# Side-chain changes in a minibinder against a Toprim domain-containing protein

The starting design is a 66-residue minibinder that lays two helices and an N-terminal loop against a mostly helical face of its target, a Toprim domain-containing protein from a Candidatus Bathyarchaeota archaeon. All structures here are models, and the binding outcomes are predicted from them rather than measured.

Target sequence: MNGYESRLEEILRLLEKLKERMADGALVIVEGRKDVESLRKLGAVGKILPAKSSGKSLLDALREIERQEVKEAILLMDFDRRGREWTMRLARHLEAMKIRPNLTFWRQLLGLARRDVKDIESLAGYIETLSEKIGKNILNGKQ

Starting design: NSFRKFLTVDPGMALLKVIKKSKKKSPEEQKKIVKEAQDILNKVKDGDKMSNEEAEKELEEIAKKI

The two are predicted to dock like this:
């Protein structure tokens, strides 16, 4: 399996697992509304909350999360320093609210795509790009 | 693009299955198989020609034939 195929497979399997957690009732927390739109385009069904939309404070985000009455929250903030800071702050408060913070998907996506993807908004386009490169390599005689 | 749809997880996994199974074929047959799969992907990206669900079904049918 070439590097593009392996990368695409790992990302798609990770997204399959994400969709399974959402079907089990997990809330996905992202940074903004464009991240929500991107996850919906990728086929995500279930609860997604943009934590930083419309000037929302951390406290506003926590109140909205509490209203969802979930036991698990999957954190998918941006892959930069500010997104990490928000992730850590949210995770600490979620634990105090007896909601299990799940950072596994954030960490694994960062490891797979950090040079090519800055946020969840960009992930759908990256998947499309990988698919195109795989097809072009085979059609042009490379593997 | 507001009018284009992106490949979702399910048809993406079906595409990978097609690609993996096509490696068992001659280079010429592999190119034909991959071209057929690429045409399906282009219809999904066009947004109004094929849904992700339809694309998954067609890709899975291709994979079964290999």
């Amino acid at each position: 399996m070439n590097g593009y195929e392996s990368r695409l497979e790992e990302i798609l399997r990770l997204l399959e697992k994400l969709k399974e957690r959402m079907a089990d009732g997990a809330l996905v927390i992202v940074e903004g509304r464009k991240d929500v739109e991107s996850l919906r385009k990728l086929g995500a069904v279930g609860k997604i909350l943009p934590a930083k939309s419309s000037g929302k404070s951390l406290l506003d985000a926590l109140r909205e999360i509490e209203r969802q009455e979930v036991k698990e929250a999957i954190l998918l903030m941006d892959f930069d320093r500010r997104g990490r800071e928000w992730t850590m702050r949210l995770a600490r408060h979620l634990e105090a609210m007896k909601i299990r913070p799940n950072l596994t998907f954030w960490r694994q996506l960062l490891g797979l795509a950090r040079r090519d993807v800055k946020d969840i908004e960009s992930l759908a386009g990256y998947i499309e790009t990988l698919s195109e490169k795989i097809g072009k390599n085979i059609l042009n005689g490379k593997q | 693009n507001s009018f284009r749809k992106f490949l979702t997880v399910d048809p993406g996994m079906a595409l990978l299955k097609v690609i993996k199974k096509s490696k068992k074929k001659s280079p010429e047959e592999q190119k034909k198989i991959v071209k057929e799969a690429q045409d399906i992907l282009n219809k999904v990206k066009d947004g109004d020609k094929m849904s992700n669900e339809e694309a998954e079904k067609e890709l899975e049918e291709i994979a079964k034939k290999i």

Binder helix 1 sets V9, M13 and L16 against the target's L8, E9, L12, R13, L15 and E16, while its K20 and K23 form salt bridges with target E9 and E5. Binder I19 joins Q30, K31 and V34 of helix 2 over a hydrophobic patch made of target I134, I138 and L139. Further along helix 2, K45 pairs with target E128 and E132. In the binder's loop, F6 rests against target K41, A124 and G125, and T8 against target L42.

Each variant is built on, and compared with, the best design so far, called the template.

## 1. K45Y

K45Y underperforms the starting design in silico. The binder's lysine forms salt bridges with target E128 and E132, which a neutral, bulkier tyrosine cannot make. The variant cannot be placed reliably on the target, so it is unclear whether charge, size or something else is responsible.

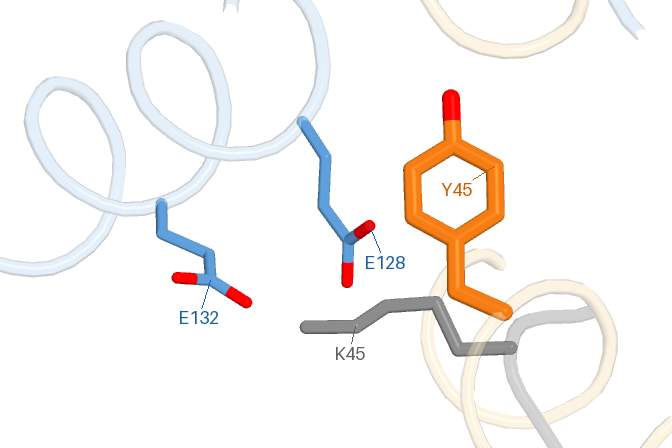
K45Y overlaid on the template's pose, with the old side chain in gray, the new one in orange and target E128 and E132 in blue. Only one of the repeated predictions is pictured each time, with dashes for its possible hydrogen bonds; only those that persist from model to model count as bonds in the text.

## 2. I19K+K31A

The pair I19K+K31A also underperforms and is dropped. In the template, binder I19 lies against target I134 and I138, and binder K31 against target L139. Putting a charge on this hydrophobic patch and trimming a side chain that covers it could each be costly, but the variant's binding mode is uncertain and the effects cannot be separated.

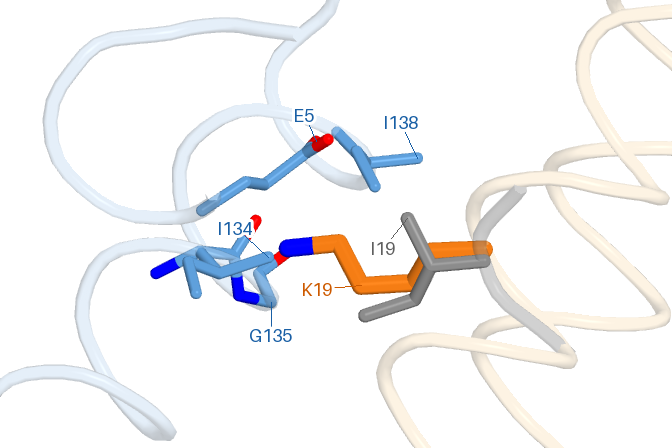
I19K overlaid on the template's pose, near target E5, I134, G135 and I138.

## 3. K23I

With K23I, the design underperforms, so the lysine stays. Binder K23 pairs with target E5, and isoleucine offers that carboxylate no partner. Loss of the salt bridge is a plausible cause, though there is no dependable model of the variant's contacts to confirm it.

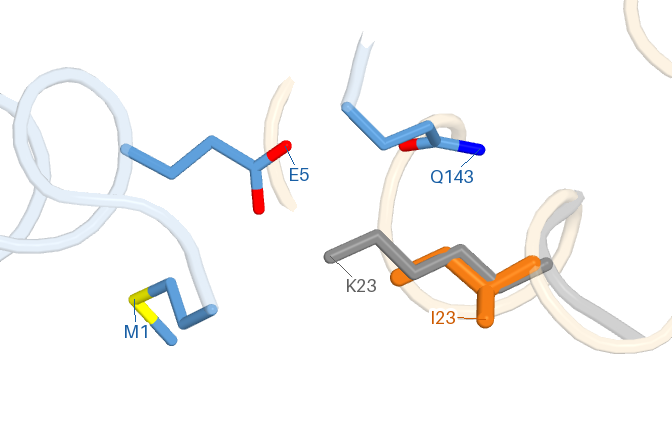
K23I overlaid on the template's pose, near target M1, E5 and Q143.

## 4. Q38Y

Q38Y outperforms the template in silico by a wide margin and is carried forward. The glutamine on binder helix 2 only grazes target S131 and G135. Tyrosine lies against both and hydrogen-bonds to their backbone. These small residues probably leave room for a flat ring to settle close to the target helix. The gain comes despite the loss of binder K45's salt bridge to target E132.

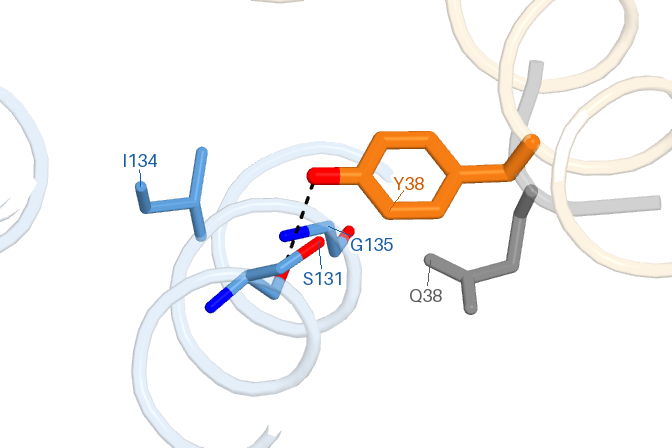
Q38Y beside target S131, I134 and G135.

## 5. M13L+K23R

Together, M13L+K23R outperform the template, and both changes are kept. Binder L13 contacts target L12 and R13 as the methionine did, and binder R23 preserves the salt bridge to target E5. Leucine is less flexible than methionine, and arginine offers more ways to engage a carboxylate. Either might help, but the contacts do not show which matters.

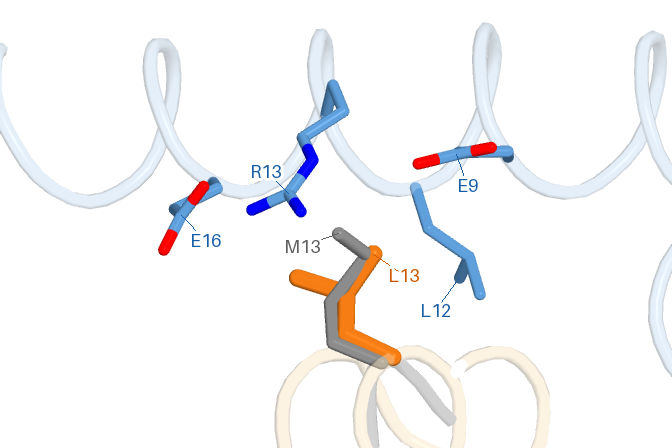
M13L among target E9, L12, R13 and E16.

## 6. K31H+K45M

K31H+K45M underperforms heavily and is discarded. Binder H31 stays against target L139 and adds a hydrogen bond to its backbone, while binder M45 touches target E128 without the former salt bridge. In the binder's loop, L7 loses its contact with target I127 and its backbone hydrogen bond to target E128. These losses may outweigh the new bond, though neither change can be blamed alone.

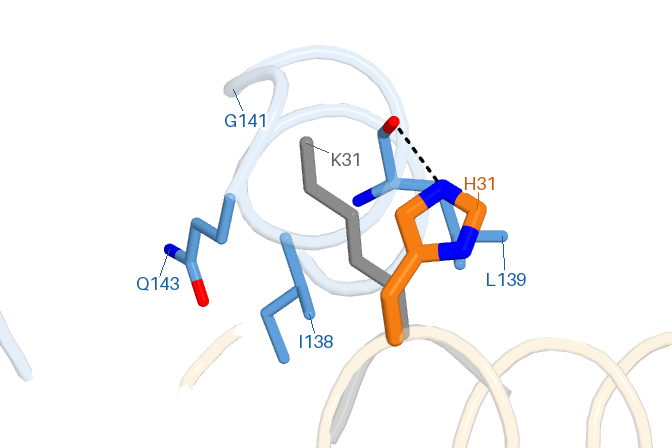
K31H beside target I138, L139, G141 and Q143.

## 7. L13Q

L13Q underperforms by a large margin. The binder's leucine touches target L12 and R13, whereas glutamine keeps only the first of these. The binder shifts, with F6 leaving target K41 and A124, and L7 leaving target I127. A polar amide seems a poor substitute at a position that may help seat the whole binder, and leucine is retained.

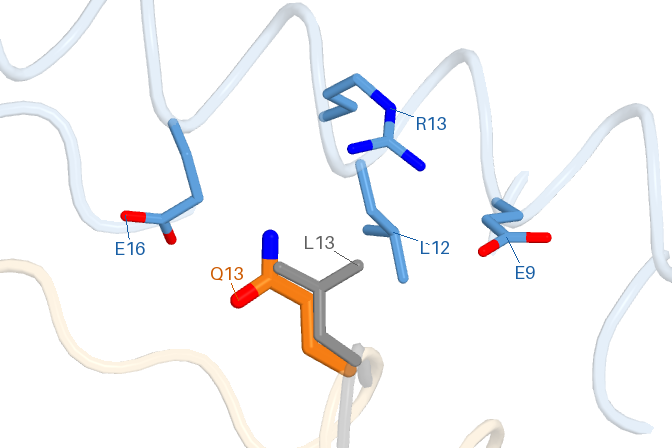
L13Q with target E9, L12, R13 and E16.

## 8. Q30V

Q30V performs about level with the template and is not adopted. Binder Q30 rests against target I138, which the shorter valine hardly reaches. That contact appears to contribute little, and a more hydrophobic side chain brings no evident benefit when it falls short of the patch.

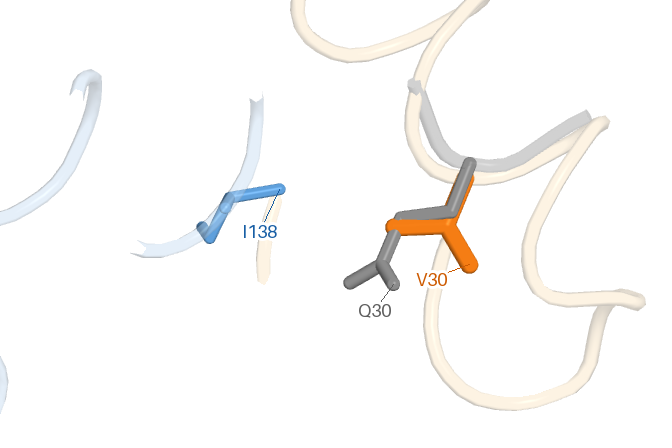
Q30V next to target I138.

## 9. K5H

K5H makes no appreciable difference in silico, and the template stands. Lysine and histidine at this binder loop position both make only glancing contact with target E128, which suggests a peripheral site. Binder L16 loses a contact with target E5 at no apparent cost.

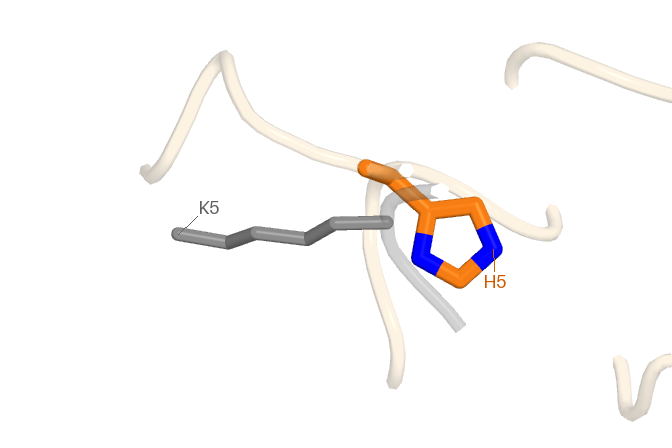
K5H, with no target residue near enough to be drawn.

## 10. L13V

The L13V variant falls far below the template. Valine gives up leucine's contacts with target L12 and R13 and touches target E16 instead. Binder L7, V9 and L16 lose contact with target I127, K19 and E5, respectively, and binder K20 comes close to the similarly charged target R13. Hydrophobic character alone seems insufficient here, since the shorter, beta-branched valine probably cannot fill leucine's space.

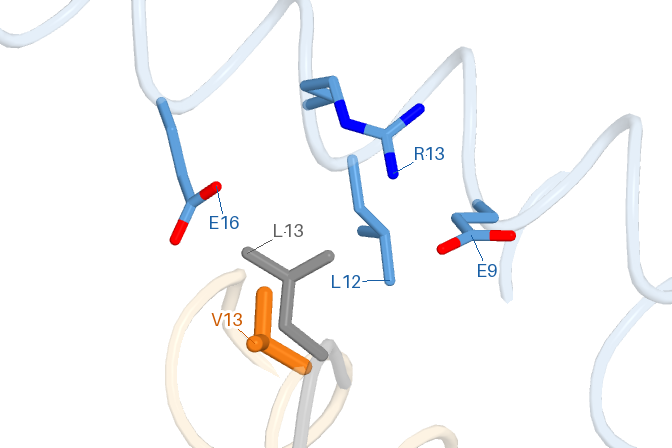
L13V amid target E9, L12, R13 and E16.

## 11. L15F

L15F strongly underperforms and is set aside. Binder L15 only brushes target S131. Phenylalanine reaches target I134, and binder I19 gains contacts with target E5 and I134. However, binder L7 loses target I127 and its backbone hydrogen bond to E128, while binder V9 loses target K19. The ring may win its local contact at the expense of the fit elsewhere.

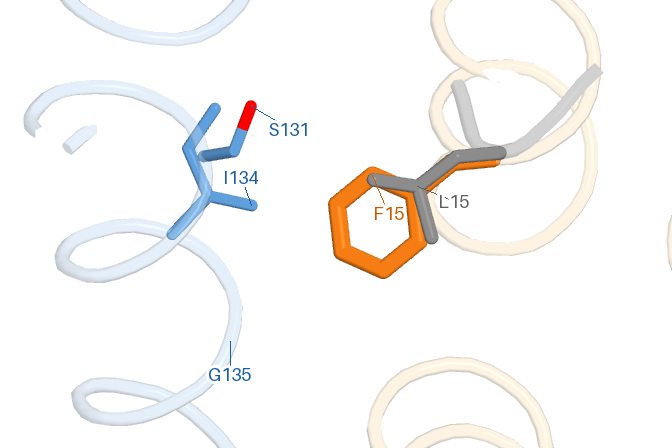
L15F near target S131, I134 and G135.

## 12. K31Y

K31Y underperforms in silico, leaving the template unchanged. Tyrosine keeps the lysine's contact with target L139 and adds one with target K142, while binder L7 parts from target I127. The local contacts do not explain the decline, and touching more of the target is evidently no guarantee of better predicted binding.

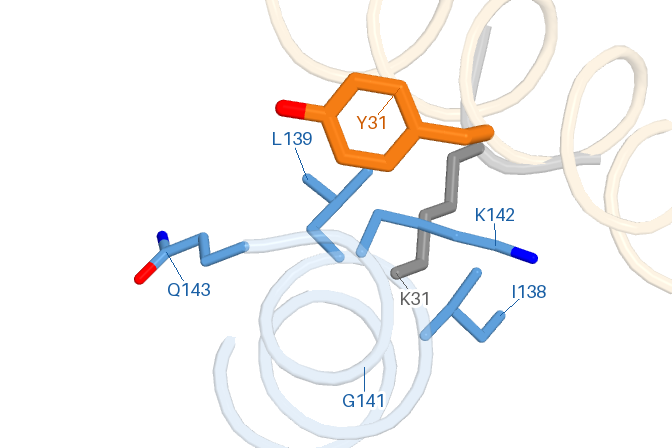
K31Y with target I138, L139, G141, K142 and Q143.

## 13. L7K+L13F

Combining L7K+L13F gives a variant that underperforms severely. Binder K7 loses leucine's contact with target I127 and the backbone hydrogen bond to E128, ending up just within reach of target G43. Binder F13 still meets target L12 and R13, but the binder moves. Its I19 gains target I134, while its F6 and T8 come away from target K41, A124 and L42. Either the new charge or the larger ring could displace the loop, and neither is kept.

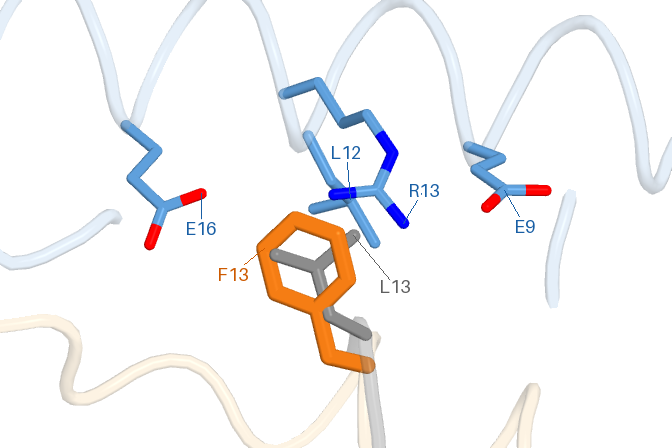
L13F among target E9, L12, R13 and E16.

## 14. K31A

On its own, K31A underperforms the template. Alanine scarcely reaches target L139, against which the lysine lies, presumably through the hydrocarbon part of its chain. Since tyrosine keeps that contact and also underperforms, lysine's flexibility or charge may matter as well as its reach. K31A could therefore account for some of the decline in variant 2, although the template was different.

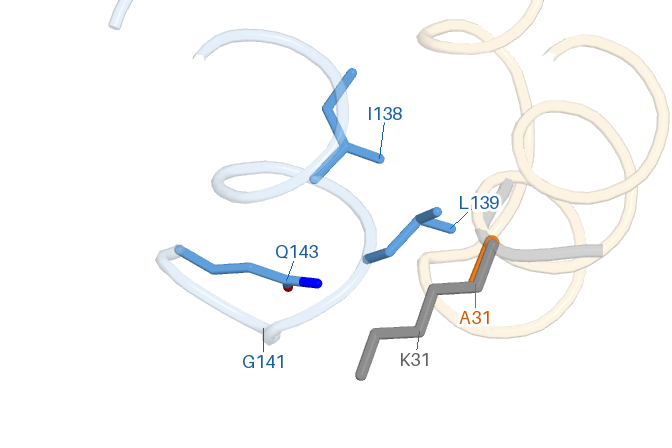
K31A beside target I138, L139, G141 and Q143.

## 15. L13R

A large drop in predicted performance follows L13R. The new arginine keeps contact with target L12 but loses target R13, whose positive charge may repel it. Binder F6 gains target G125, but binder L7 loses its backbone hydrogen bond to target E128, and binder V9 and L16 lose target K19 and E5. As with glutamine and valine, replacing this leucine disturbs contacts well beyond its own.

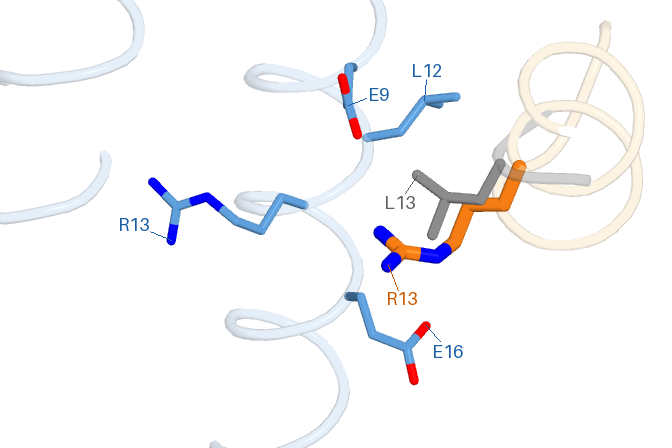
L13R with target E9, L12, R13 and E16.

## 16. G12L

G12L outperforms the template in silico and takes its place. Glycine at binder position 12 makes minimal contact with the target's L12, whereas the new leucine sits against it. It probably fills a hydrophobic gap, and leucine also favors a helix more than glycine does. Nearby contacts rearrange: binder R4 gains a salt bridge to target E128 and binder T8 reaches target G43, while binder L7 lets go of target I127 and E128, and binder V9 of target K19. Those lost contacts, also missing from several poorer variants, are therefore not indispensable.

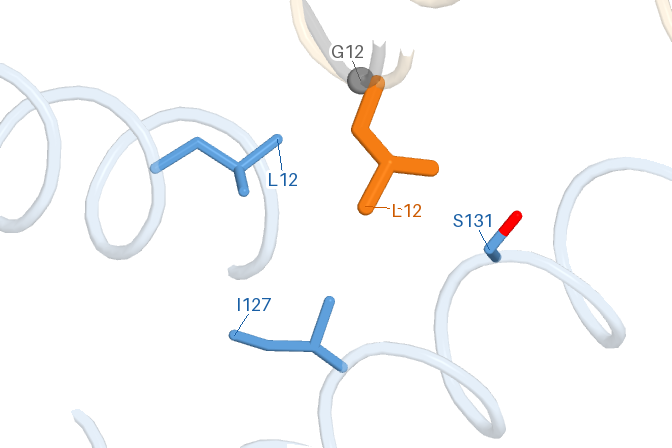
G12L near target L12, I127 and S131.

## 17. K45H

K45H roughly matches the new template and is not carried forward. Binder K45 pairs with both target E128 and E132 in this template, while histidine only skims E128. Binder F6 and the backbone of L7 pick up contacts with target E128, and binder V9 loses target E16. The loop may compensate, or the lysine's salt bridges may simply be worth little.

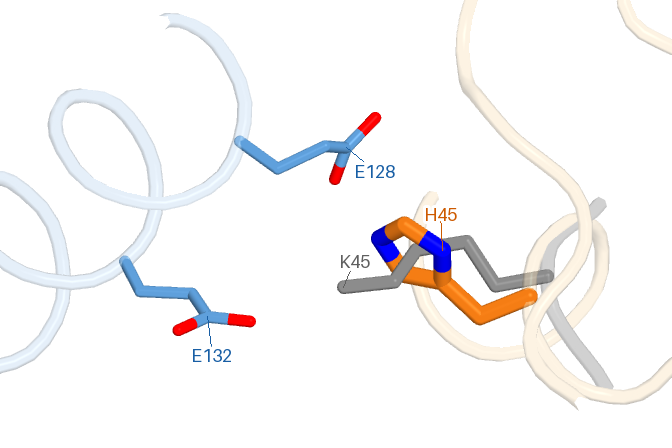
K45H beside target E128 and E132.

## 18. L15H

With L15H, the design underperforms by a wide margin. Binder L15 has no consistent target contact in this template, and histidine only brushes target S131. Binder I19 gains target I134, but binder Y38 loses its hydrogen bonds to the backbone of target S131 and G135, and binder K31 loses target L139. Taken with L15F, this suggests that a ring at position 15 upsets the surrounding interface.

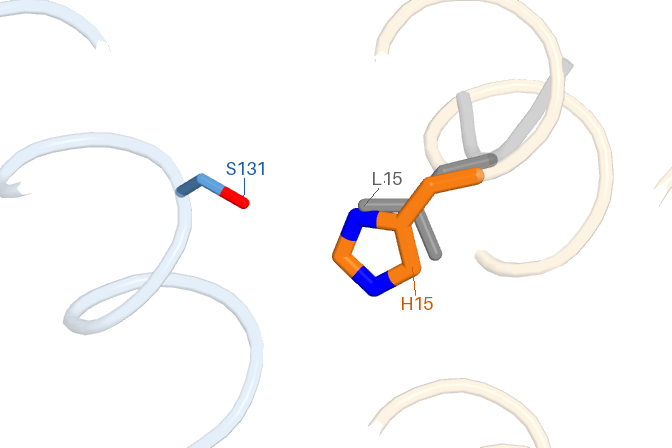
L15H next to target S131.

## The final design

The best design is variant 16, which carries G12L+M13L+K23R+Q38Y. It far outperforms the starting design in silico, and its interface is predicted with confidence.

Final design: NSFRKFLTVDPLLALLKVIKKSRKKSPEEQKKIVKEAYDILNKVKDGDKMSNEEAEKELEEIAKKI

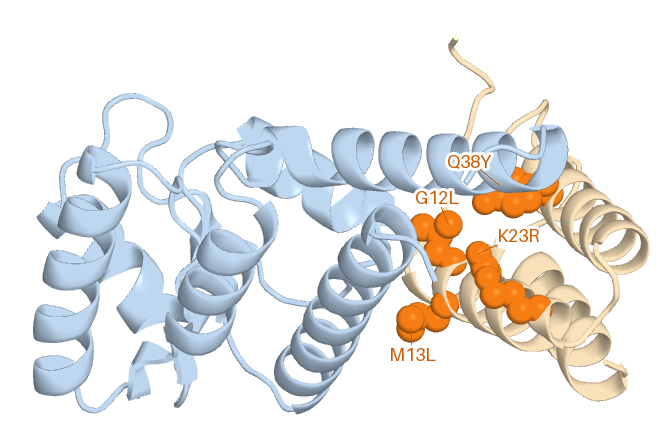
The whole final complex, with the target in pale blue, the binder in pale orange and the side chains that differ from the start as orange spheres.

## What this target wants from a binder

The predictions favor aliphatic side chains on binder helix 1, with V9, L12, L13 and L16 covering the area around target L8, L12 and L15. Binder position 13 is especially selective, as glutamine, valine and arginine all fall far short of leucine. On helix 2, the clearest gain comes from tyrosine at position 38, which lies against target S131 and G135 and bonds to their backbone. Binder I19, K31 and V34 cover target I138 and L139, with lysine preferred to alanine or tyrosine at 31.

Around this core, the favored design sets positive side chains against target glutamates: K20 with E9, R23 with E5, R4 with E128, and K45 with E128 and E132. A positive residue appears useful at binder position 23, whereas position 45 tolerates histidine. K5H and Q30V also make little difference.

The predictions argue against rings at binder position 15, isoleucine at 23 and tyrosine at 45. Lysine at 7 or 19 and phenylalanine at 13 are suspect too, though each appears only alongside another change. Overall, the models favor added contact that leaves the binder's loop seated on target K41, L42 and A124 and preserves the hydrogen bonds of binder Y38.